Client: A phenylalanine sits in a loop beside the strands that form this site on an RNA-binding protein from Chloroflexota. My binder is a nanobody.

Target: MVAKEGKMCLAKVYLSTNGQRELLVEEVTSLKIEGKMLHLRTLFGEQKEIAAAVREVDFQNSTITLDKLG

Starting nanobody: QVQLQESGGGLVQPGGSLRLSCAASGDGFDIYIVGWYRQAPGHQRELVAVKVSEDLTAYTESVKGRFTISRDNARKMVYLQMNSLKPEDTAVYYCNASNDLFGYEEPGEGTYWGQGTQVTVSS

A model of the two together, with the target as the first chain:
């Protein structure tokens, strides 16, 4: 099957709380933003929803850091 | 839903500048993540810049400090200011509006692409 690696694929997504980063999910291939909700999907089809804002995107390291919303 | 049309490409000498514009029409532009991608012959389409929110913009490493993405929601415009252009920046540049941070090469579920504008940097 055709690989989809030509962009930031298989990202690690961290949740930032009080200056600490916690790995939330890895191998993320999709992050959709709908209002204050983020919809994450992994390479294996797992989906997660979280109320958060994107704080940082690092294309070089394929990482995304989120801030949880109250 | 959203249609995108790029303009502003052309031929420029190394070290020169160009400003790309992307006009959006249709409903819902203001809620999408906007970005610029580029594709050189024989290469995959690659991300250049994405404006995730008012306070968060990300660039691919090779263009940091030289390119600036901006948007004007009132006029439904996306811009890419390109300075200090190099021959390796030669590509077709595509405007993108998407509800997905990663963007997709194929149209579908909340992802929209323009037709592209050619940028050629040649001495």
């Amino acid at each position: 099957m055709v690989a989809k690696e030509g962009k930031m694929c298989l990202a690690k997504v961290y949740l930032s709380t009080n200056g600490q980063r916690e790995l939330l999910v890895e191998e993320v291939t999709s992050l959709k933003i709908e209002g204050k909700m983020l919809h994450l999907r992994t390479l294996f089809g797992e989906q997660k929803e979280i109320a958060a804002a994107v704080r940082e995107v690092d294309f070089q390291n394929s990482t995304i850091t989120l801030d949880k919303l109250g | 839903q959203v249609q995108l049309q790029e303009s502003g490409g052309g031929l420029v000498q190394p070290g020169g500048s160009l400003r790309l514009s992307c006009a959006a029409s249709g409903d819902g532009f203001d809620i999408y993540i906007v970005g610029w991608y580029r594709q050189a012959p024989g290469h995959q389409r690659e991300l250049v810049a994405v404006k995730v929110s008012e306070d968060l913009t990300a660039y691919t490493e090779s263009v940091k400090g030289r390119f600036t993405i901006s948007r004007d929601n009132a006029r439904k415009m996306v811009y890419l200011q390109m300075n200090s252009l190099k021959p390796e920046d030669t590509a077709v540049y595509y405007c993108n509006a998407s509800n997905d941070l990663f963007g997709y090469e194929e149209p579908g579920e909340g992802t929209y692409w323009g037709q592209g504008t050619q940028v050629t940097v040649s001495s």

Consultant: That is the target's F59, which meets the nanobody's framework and CDR2. Numbering runs sequentially along each chain, with no antibody scheme. All structures and binding effects here come from prediction, not laboratory measurement. The best design so far is the template for each candidate.

Client: Binder D30 has no steady target contact, and Y104 grazes target K7 and S30. Do D30E and Y104E improve predicted affinity?

Consultant: No, it is about equal, so the template stays. E30 makes no steady contact either. E104 forms a salt bridge with target K32, perhaps adding little because binder D100 already pairs with that lysine.

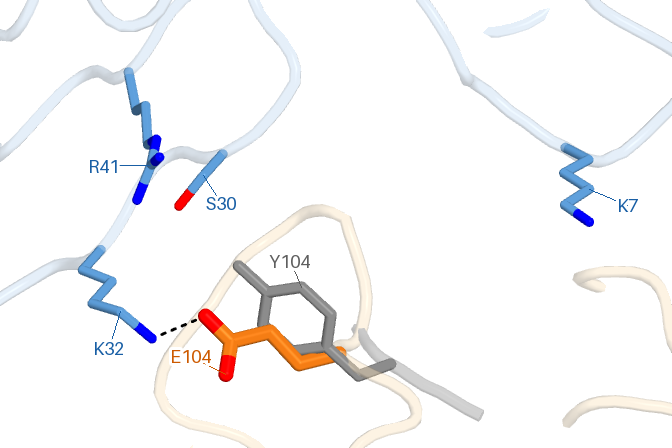
Y104E near target K7, S30 and K32, with old side chains gray, new ones orange and target residues blue. Throughout, dashed lines are the polar contacts of just the one model drawn; the text goes by what most predictions agree on, which may be fewer bonds.

Client: Binder L56 lies against target V54, R55 and E56. Binder L101 hydrogen-bonds to target L31, backbone to backbone, and touches L31, V57 and I64. What change is expected from L56R with L101T?

Consultant: A large decrease in affinity, with no reliable pose. Arginine might be repelled by target R55, and threonine might be too polar for its hydrophobic neighbours, but the effects cannot be separated.

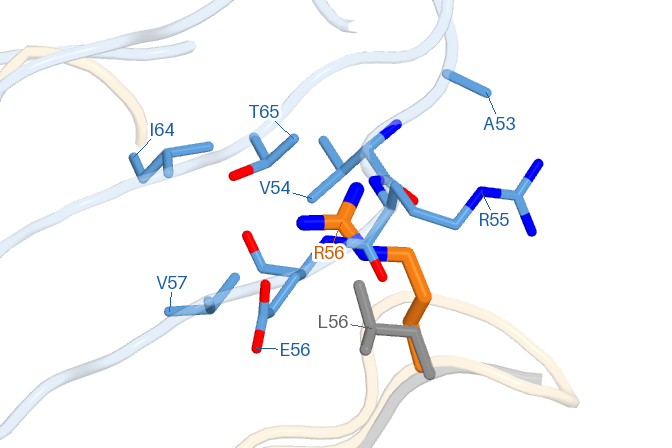
L56R laid onto the earlier pose, near target V54, R55 and E56.

Client: Binder D100 sits against target S30, L31 and K32, hydrogen-bonding to S30 and the L31 backbone besides its salt bridge. Assume D100Y and L101Y are introduced. Is binding predicted to drop?

Consultant: Yes, steeply, and the model finds no convincing placement. The pair removes a charge partner and may crowd the space that leucine fills.

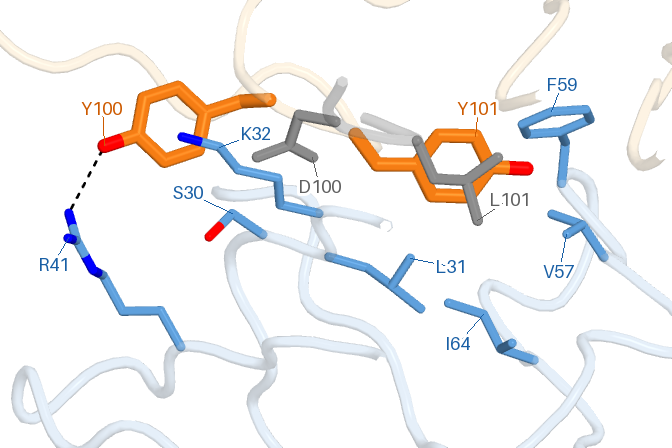
D100Y and L101Y with target S30, L31, K32, V57 and I64.

Client: What verdict would you give L56V, at the CDR2 position touching target V54, R55 and E56?

Consultant: Favourable; predicted binding goes up, and this becomes the template. Valine keeps V54 and R55 but leaves E56. Its compact, branched side chain may fit better or steady the local backbone.

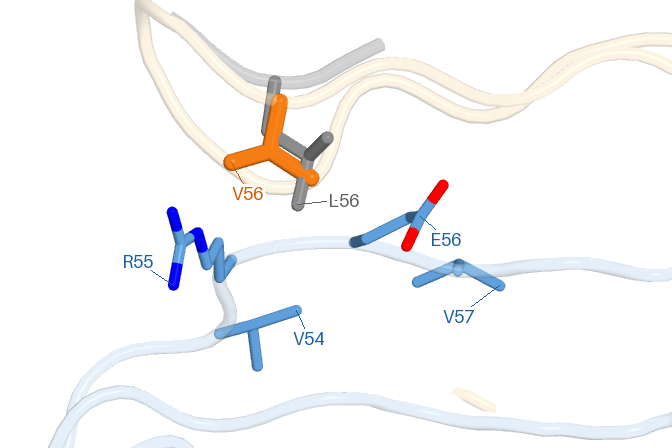
L56V beside target V54, R55 and E56.

Client: Does L101V, in the spot among target L31, V57 and I64, reduce predicted affinity?

Consultant: No, it leaves it much as is, and the template stands. Valine keeps the backbone bond and touches L31 and V57, though not I64. A shorter hydrophobic side chain apparently suffices.

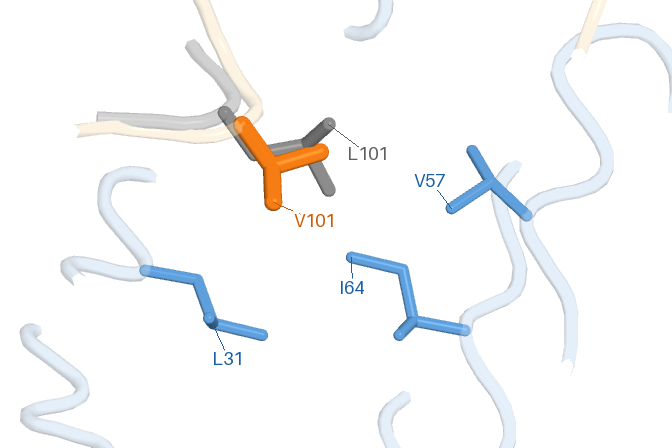
L101V among target L31, V57 and I64.

Client: Does L101I, replacing that same leucine, give better predicted affinity?

Consultant: No, about equal, so leucine stays. Isoleucine retains the backbone bond, L31 and I64, and trades V57 for V54. This patch seems to accept several aliphatic shapes.

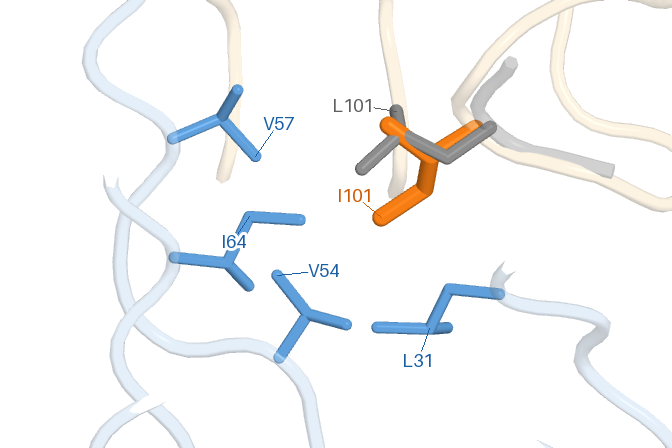
L101I among target L31, V54, V57 and I64.

Client: Binder E106 has no steady target contact. What is the expected affinity change for E106Q together with L101Y?

Consultant: A large decrease, without a trustworthy pose. Tyrosine at 101 is the likelier cause, since it also appears in the D100Y candidate and replaces a residue that does meet the target.

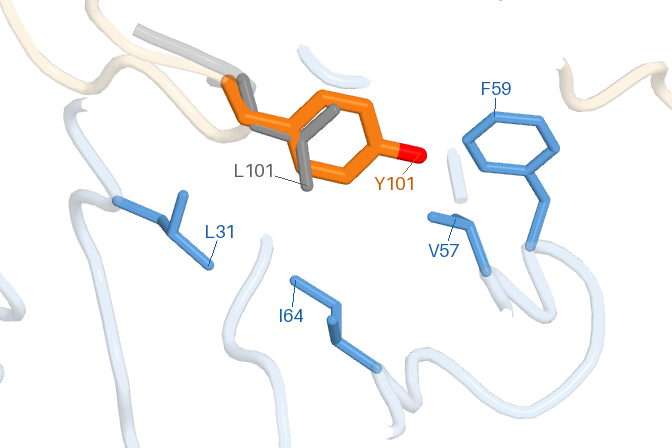
L101Y near target L31, V57, F59 and I64.

Client: Binder F102 nestles against target M8, A11, V28, T29, S30, L31 and I64. Assume F102L comes with L101Y. Is binding predicted to drop?

Consultant: Yes, sharply, again with no dependable pose. Every candidate carrying Y101 fares this way, suggesting its ring is too bulky or polar there. That says little about F102L itself.

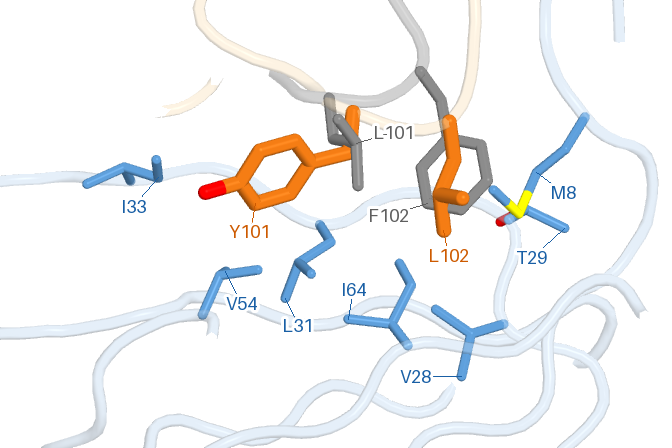
L101Y and F102L with target M8, V28, L31 and I64.

Client: Binder I33 touches the target's own I33, and D100 engages target S30, L31 and K32. What is your verdict on I33F with D100F?

Consultant: Unfavourable; predicted binding goes down. F33 keeps its contact, but F100 merely leans on K32, without aspartate's hydrogen bonds or salt bridge. Binder F102 gains a backbone bond to target L31, while L101 loses V57 and I64. The missing polar interactions plausibly matter, though neither substitution is isolated.

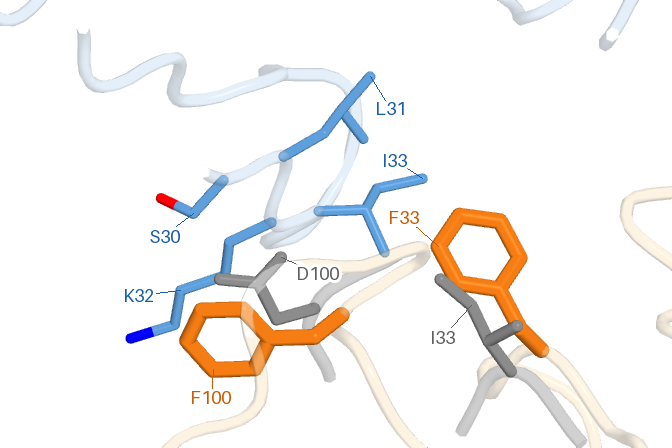
Binder I33F and D100F with target S30, L31, K32 and I33.

Client: Does E106P, at that CDR3 position without steady contact, reduce predicted affinity?

Consultant: No, it stays about level, and the template is unchanged. Proline makes no steady contact either, and binder F102 loses target I64. Any stiffening of the loop brings no evident gain.

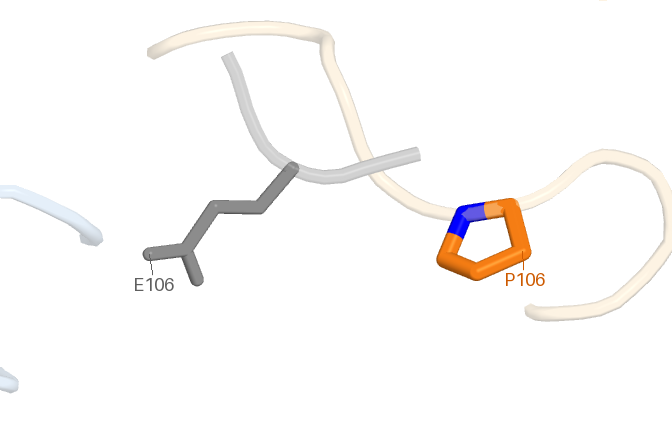
E106P with the old binder laid onto the new pose and no target residue close enough to draw.

Client: Does F102S, replacing the ring that reaches target M8, A11, V28 and I64, give better predicted affinity?

Consultant: No, poorer. Serine hydrogen-bonds to the target's T29 backbone and touches S30, and binder L101 picks up V54. That probably cannot repay the lost hydrophobic packing.

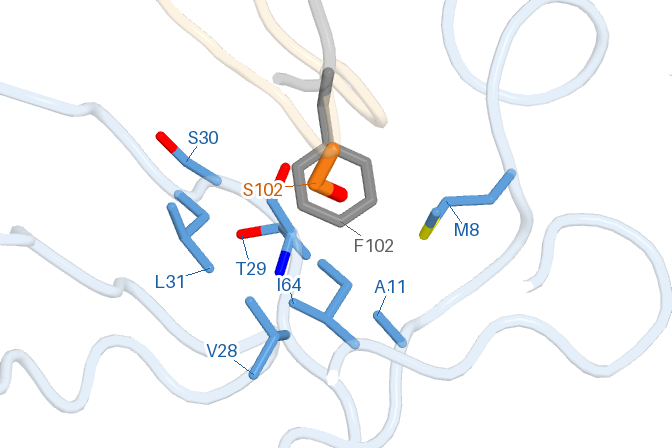
F102S with target M8, A11, V28, T29, S30 and I64.

Client: Binder Y59 only brushes target F59. What affinity change is expected from Y59R with F102Y, in that hydrophobic pocket?

Consultant: None to speak of, so neither is kept. R59 makes backbone bonds with target V57 and F59 and touches D58, while Y102 lies against C9, T29, S30 and F59. Binder E61 gains target Q60, but L47 loses its backbone bond to G6 and L101 its packing on L31. Gains and losses may cancel.

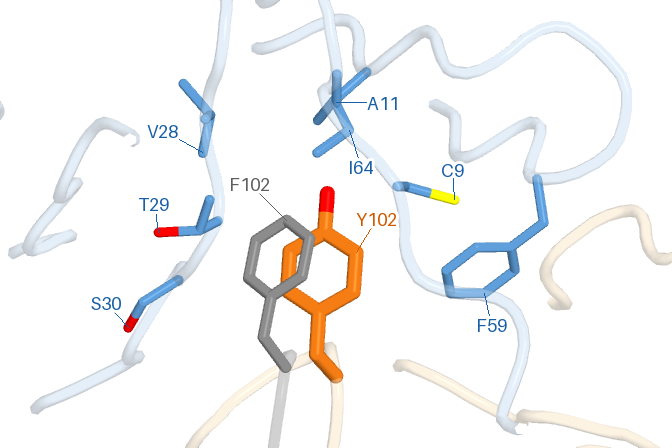
F102Y near target C9, T29, S30 and F59.

Client: Binder G103 and E105 both lack steady target contacts. Assume G103A and E105D are introduced. Is binding predicted to drop?

Consultant: No, it is predicted to rise, and both enter the template. Neither new residue touches the target steadily, so contacts don't explain this. Replacing glycine might restrain CDR3, but either substitution could be responsible.

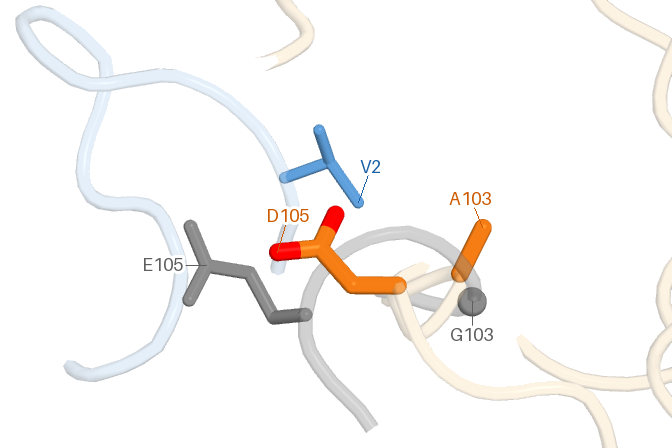
G103A and E105D near target V2, with the old binder laid onto the new pose.

Client: What verdict would you give F102R, with the phenylalanine still filling its pocket?

Consultant: Very unfavourable; predicted binding falls a long way. Arginine only skims target M8, T29 and S30. The pose shifts, and binder D100 loses its L31 packing and K32 salt bridge. A charge is probably too costly to bury here.

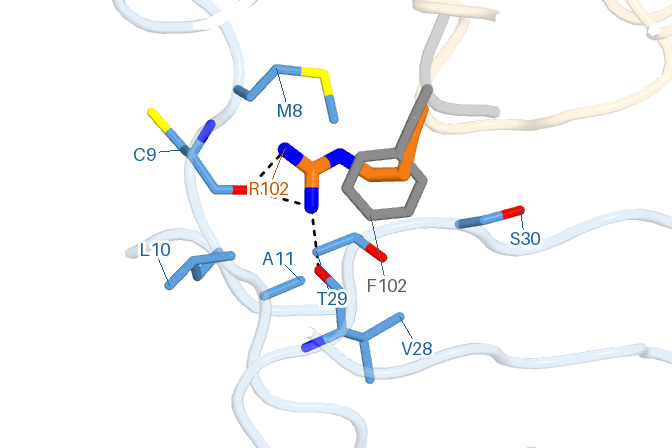
F102R near target M8, A11, V28, T29 and S30.

Client: Binder A58 rests on target V57 and F59, while N99 now just grazes target L31, K32 and I33. Do A58F and N99F reduce predicted affinity?

Consultant: Yes, they reduce it. F58 keeps only F59, and F99 makes a backbone bond with target I33. The binder moves and D100's salt bridge breaks, possibly because the added bulk prevents a close approach.

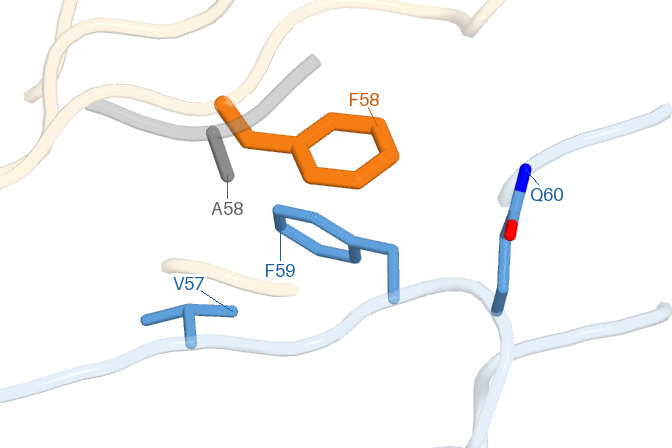
A58F near target V57, F59 and Q60.

Client: Binder A103 has no steady contact. Does A103M with A58T, again facing target V57 and F59, give better predicted affinity?

Consultant: No, poorer. M103 scarcely reaches target K7. T58 loses V57, and binder V50 loses F59. Both larger residues at 58 give up V57, hinting that space is tight, although neither comes alone.

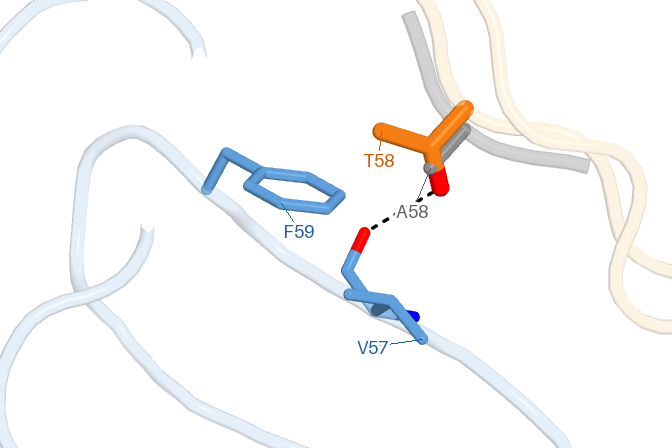
A58T beside target V57 and F59.

Client: Binder F102 occupies its pocket, and Y104 now lightly touches target T29. What is the expected affinity change for F102L with Y104I?

Consultant: An increase, making this the template. L102 reaches the same target residues as phenylalanine, and I104 has no steady contact. Binder A103 gains target S30, while L101 loses V57. The pocket evidently needs no aromatic ring, but the credit belongs to the pair.

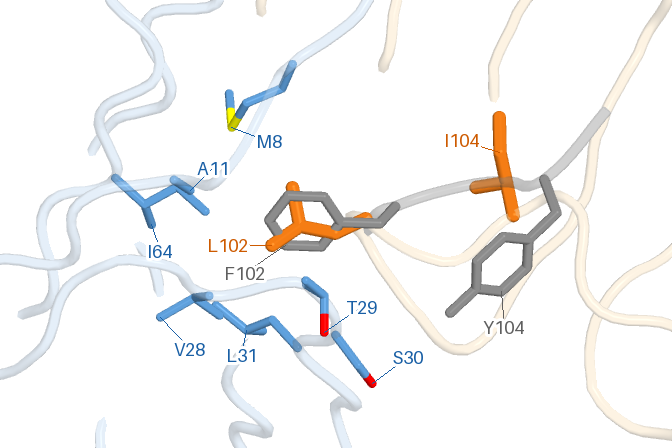
F102L and Y104I with target M8, A11, V28, T29, L31 and I64.

Client: Binder V56 sits on target V54 and R55. Assume V56W is introduced. Is binding predicted to drop?

Consultant: Yes, greatly. Tryptophan moves to target V57 and F59 as the pose shifts. Binder A58 loses V57, A103 loses S30, and D100 loses its salt bridge. The ring seems too large for valine's place.

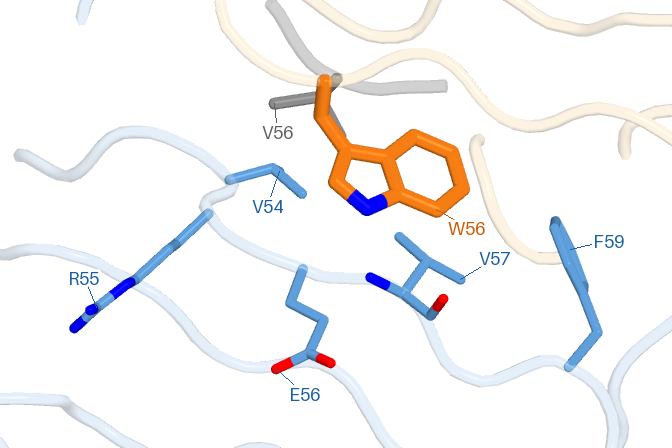
V56W near target V54, R55, V57 and F59.

Client: Which design is best overall?

Consultant: The one carrying L56V, F102L, G103A, Y104I and E105D. It is predicted to bind far better than the start, with a confidently modelled interface.

Final nanobody: QVQLQESGGGLVQPGGSLRLSCAASGDGFDIYIVGWYRQAPGHQRELVAVKVSEDVTAYTESVKGRFTISRDNARKMVYLQMNSLKPEDTAVYYCNASNDLLAIDEPGEGTYWGQGTQVTVSS

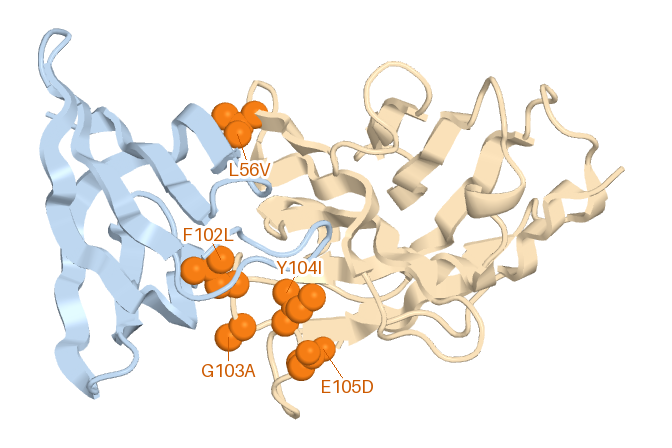
The final complex, with the target pale blue, the binder pale orange and side chains that differ from the start as orange spheres.

Client: What does this target want from a binder?

Consultant: The predictions favor a CDR3 running along the target's S30 to I33 strand, held by backbone bonds from binder 99 and 101. They favor aspartate at 100 for target S30 and K32, an aliphatic residue at 101, and a sizeable hydrophobe, leucine or phenylalanine, at 102 for the pocket around target M8, A11, V28 and I64.

Beside that, they favor compact valine at 56 against target V54 and R55, and alanine at 58, which joins binder L47 and V50 around target F59. Binder I33 and V52 add hydrophobic contacts, and framework T60 and S62 hydrogen-bond to target G6 and E5.

The predictions argue against tryptophan at 56 and serine or arginine at 102. On the less direct evidence of paired substitutions, also avoid tyrosine at 101, aromatics at 100 and larger side chains at 58.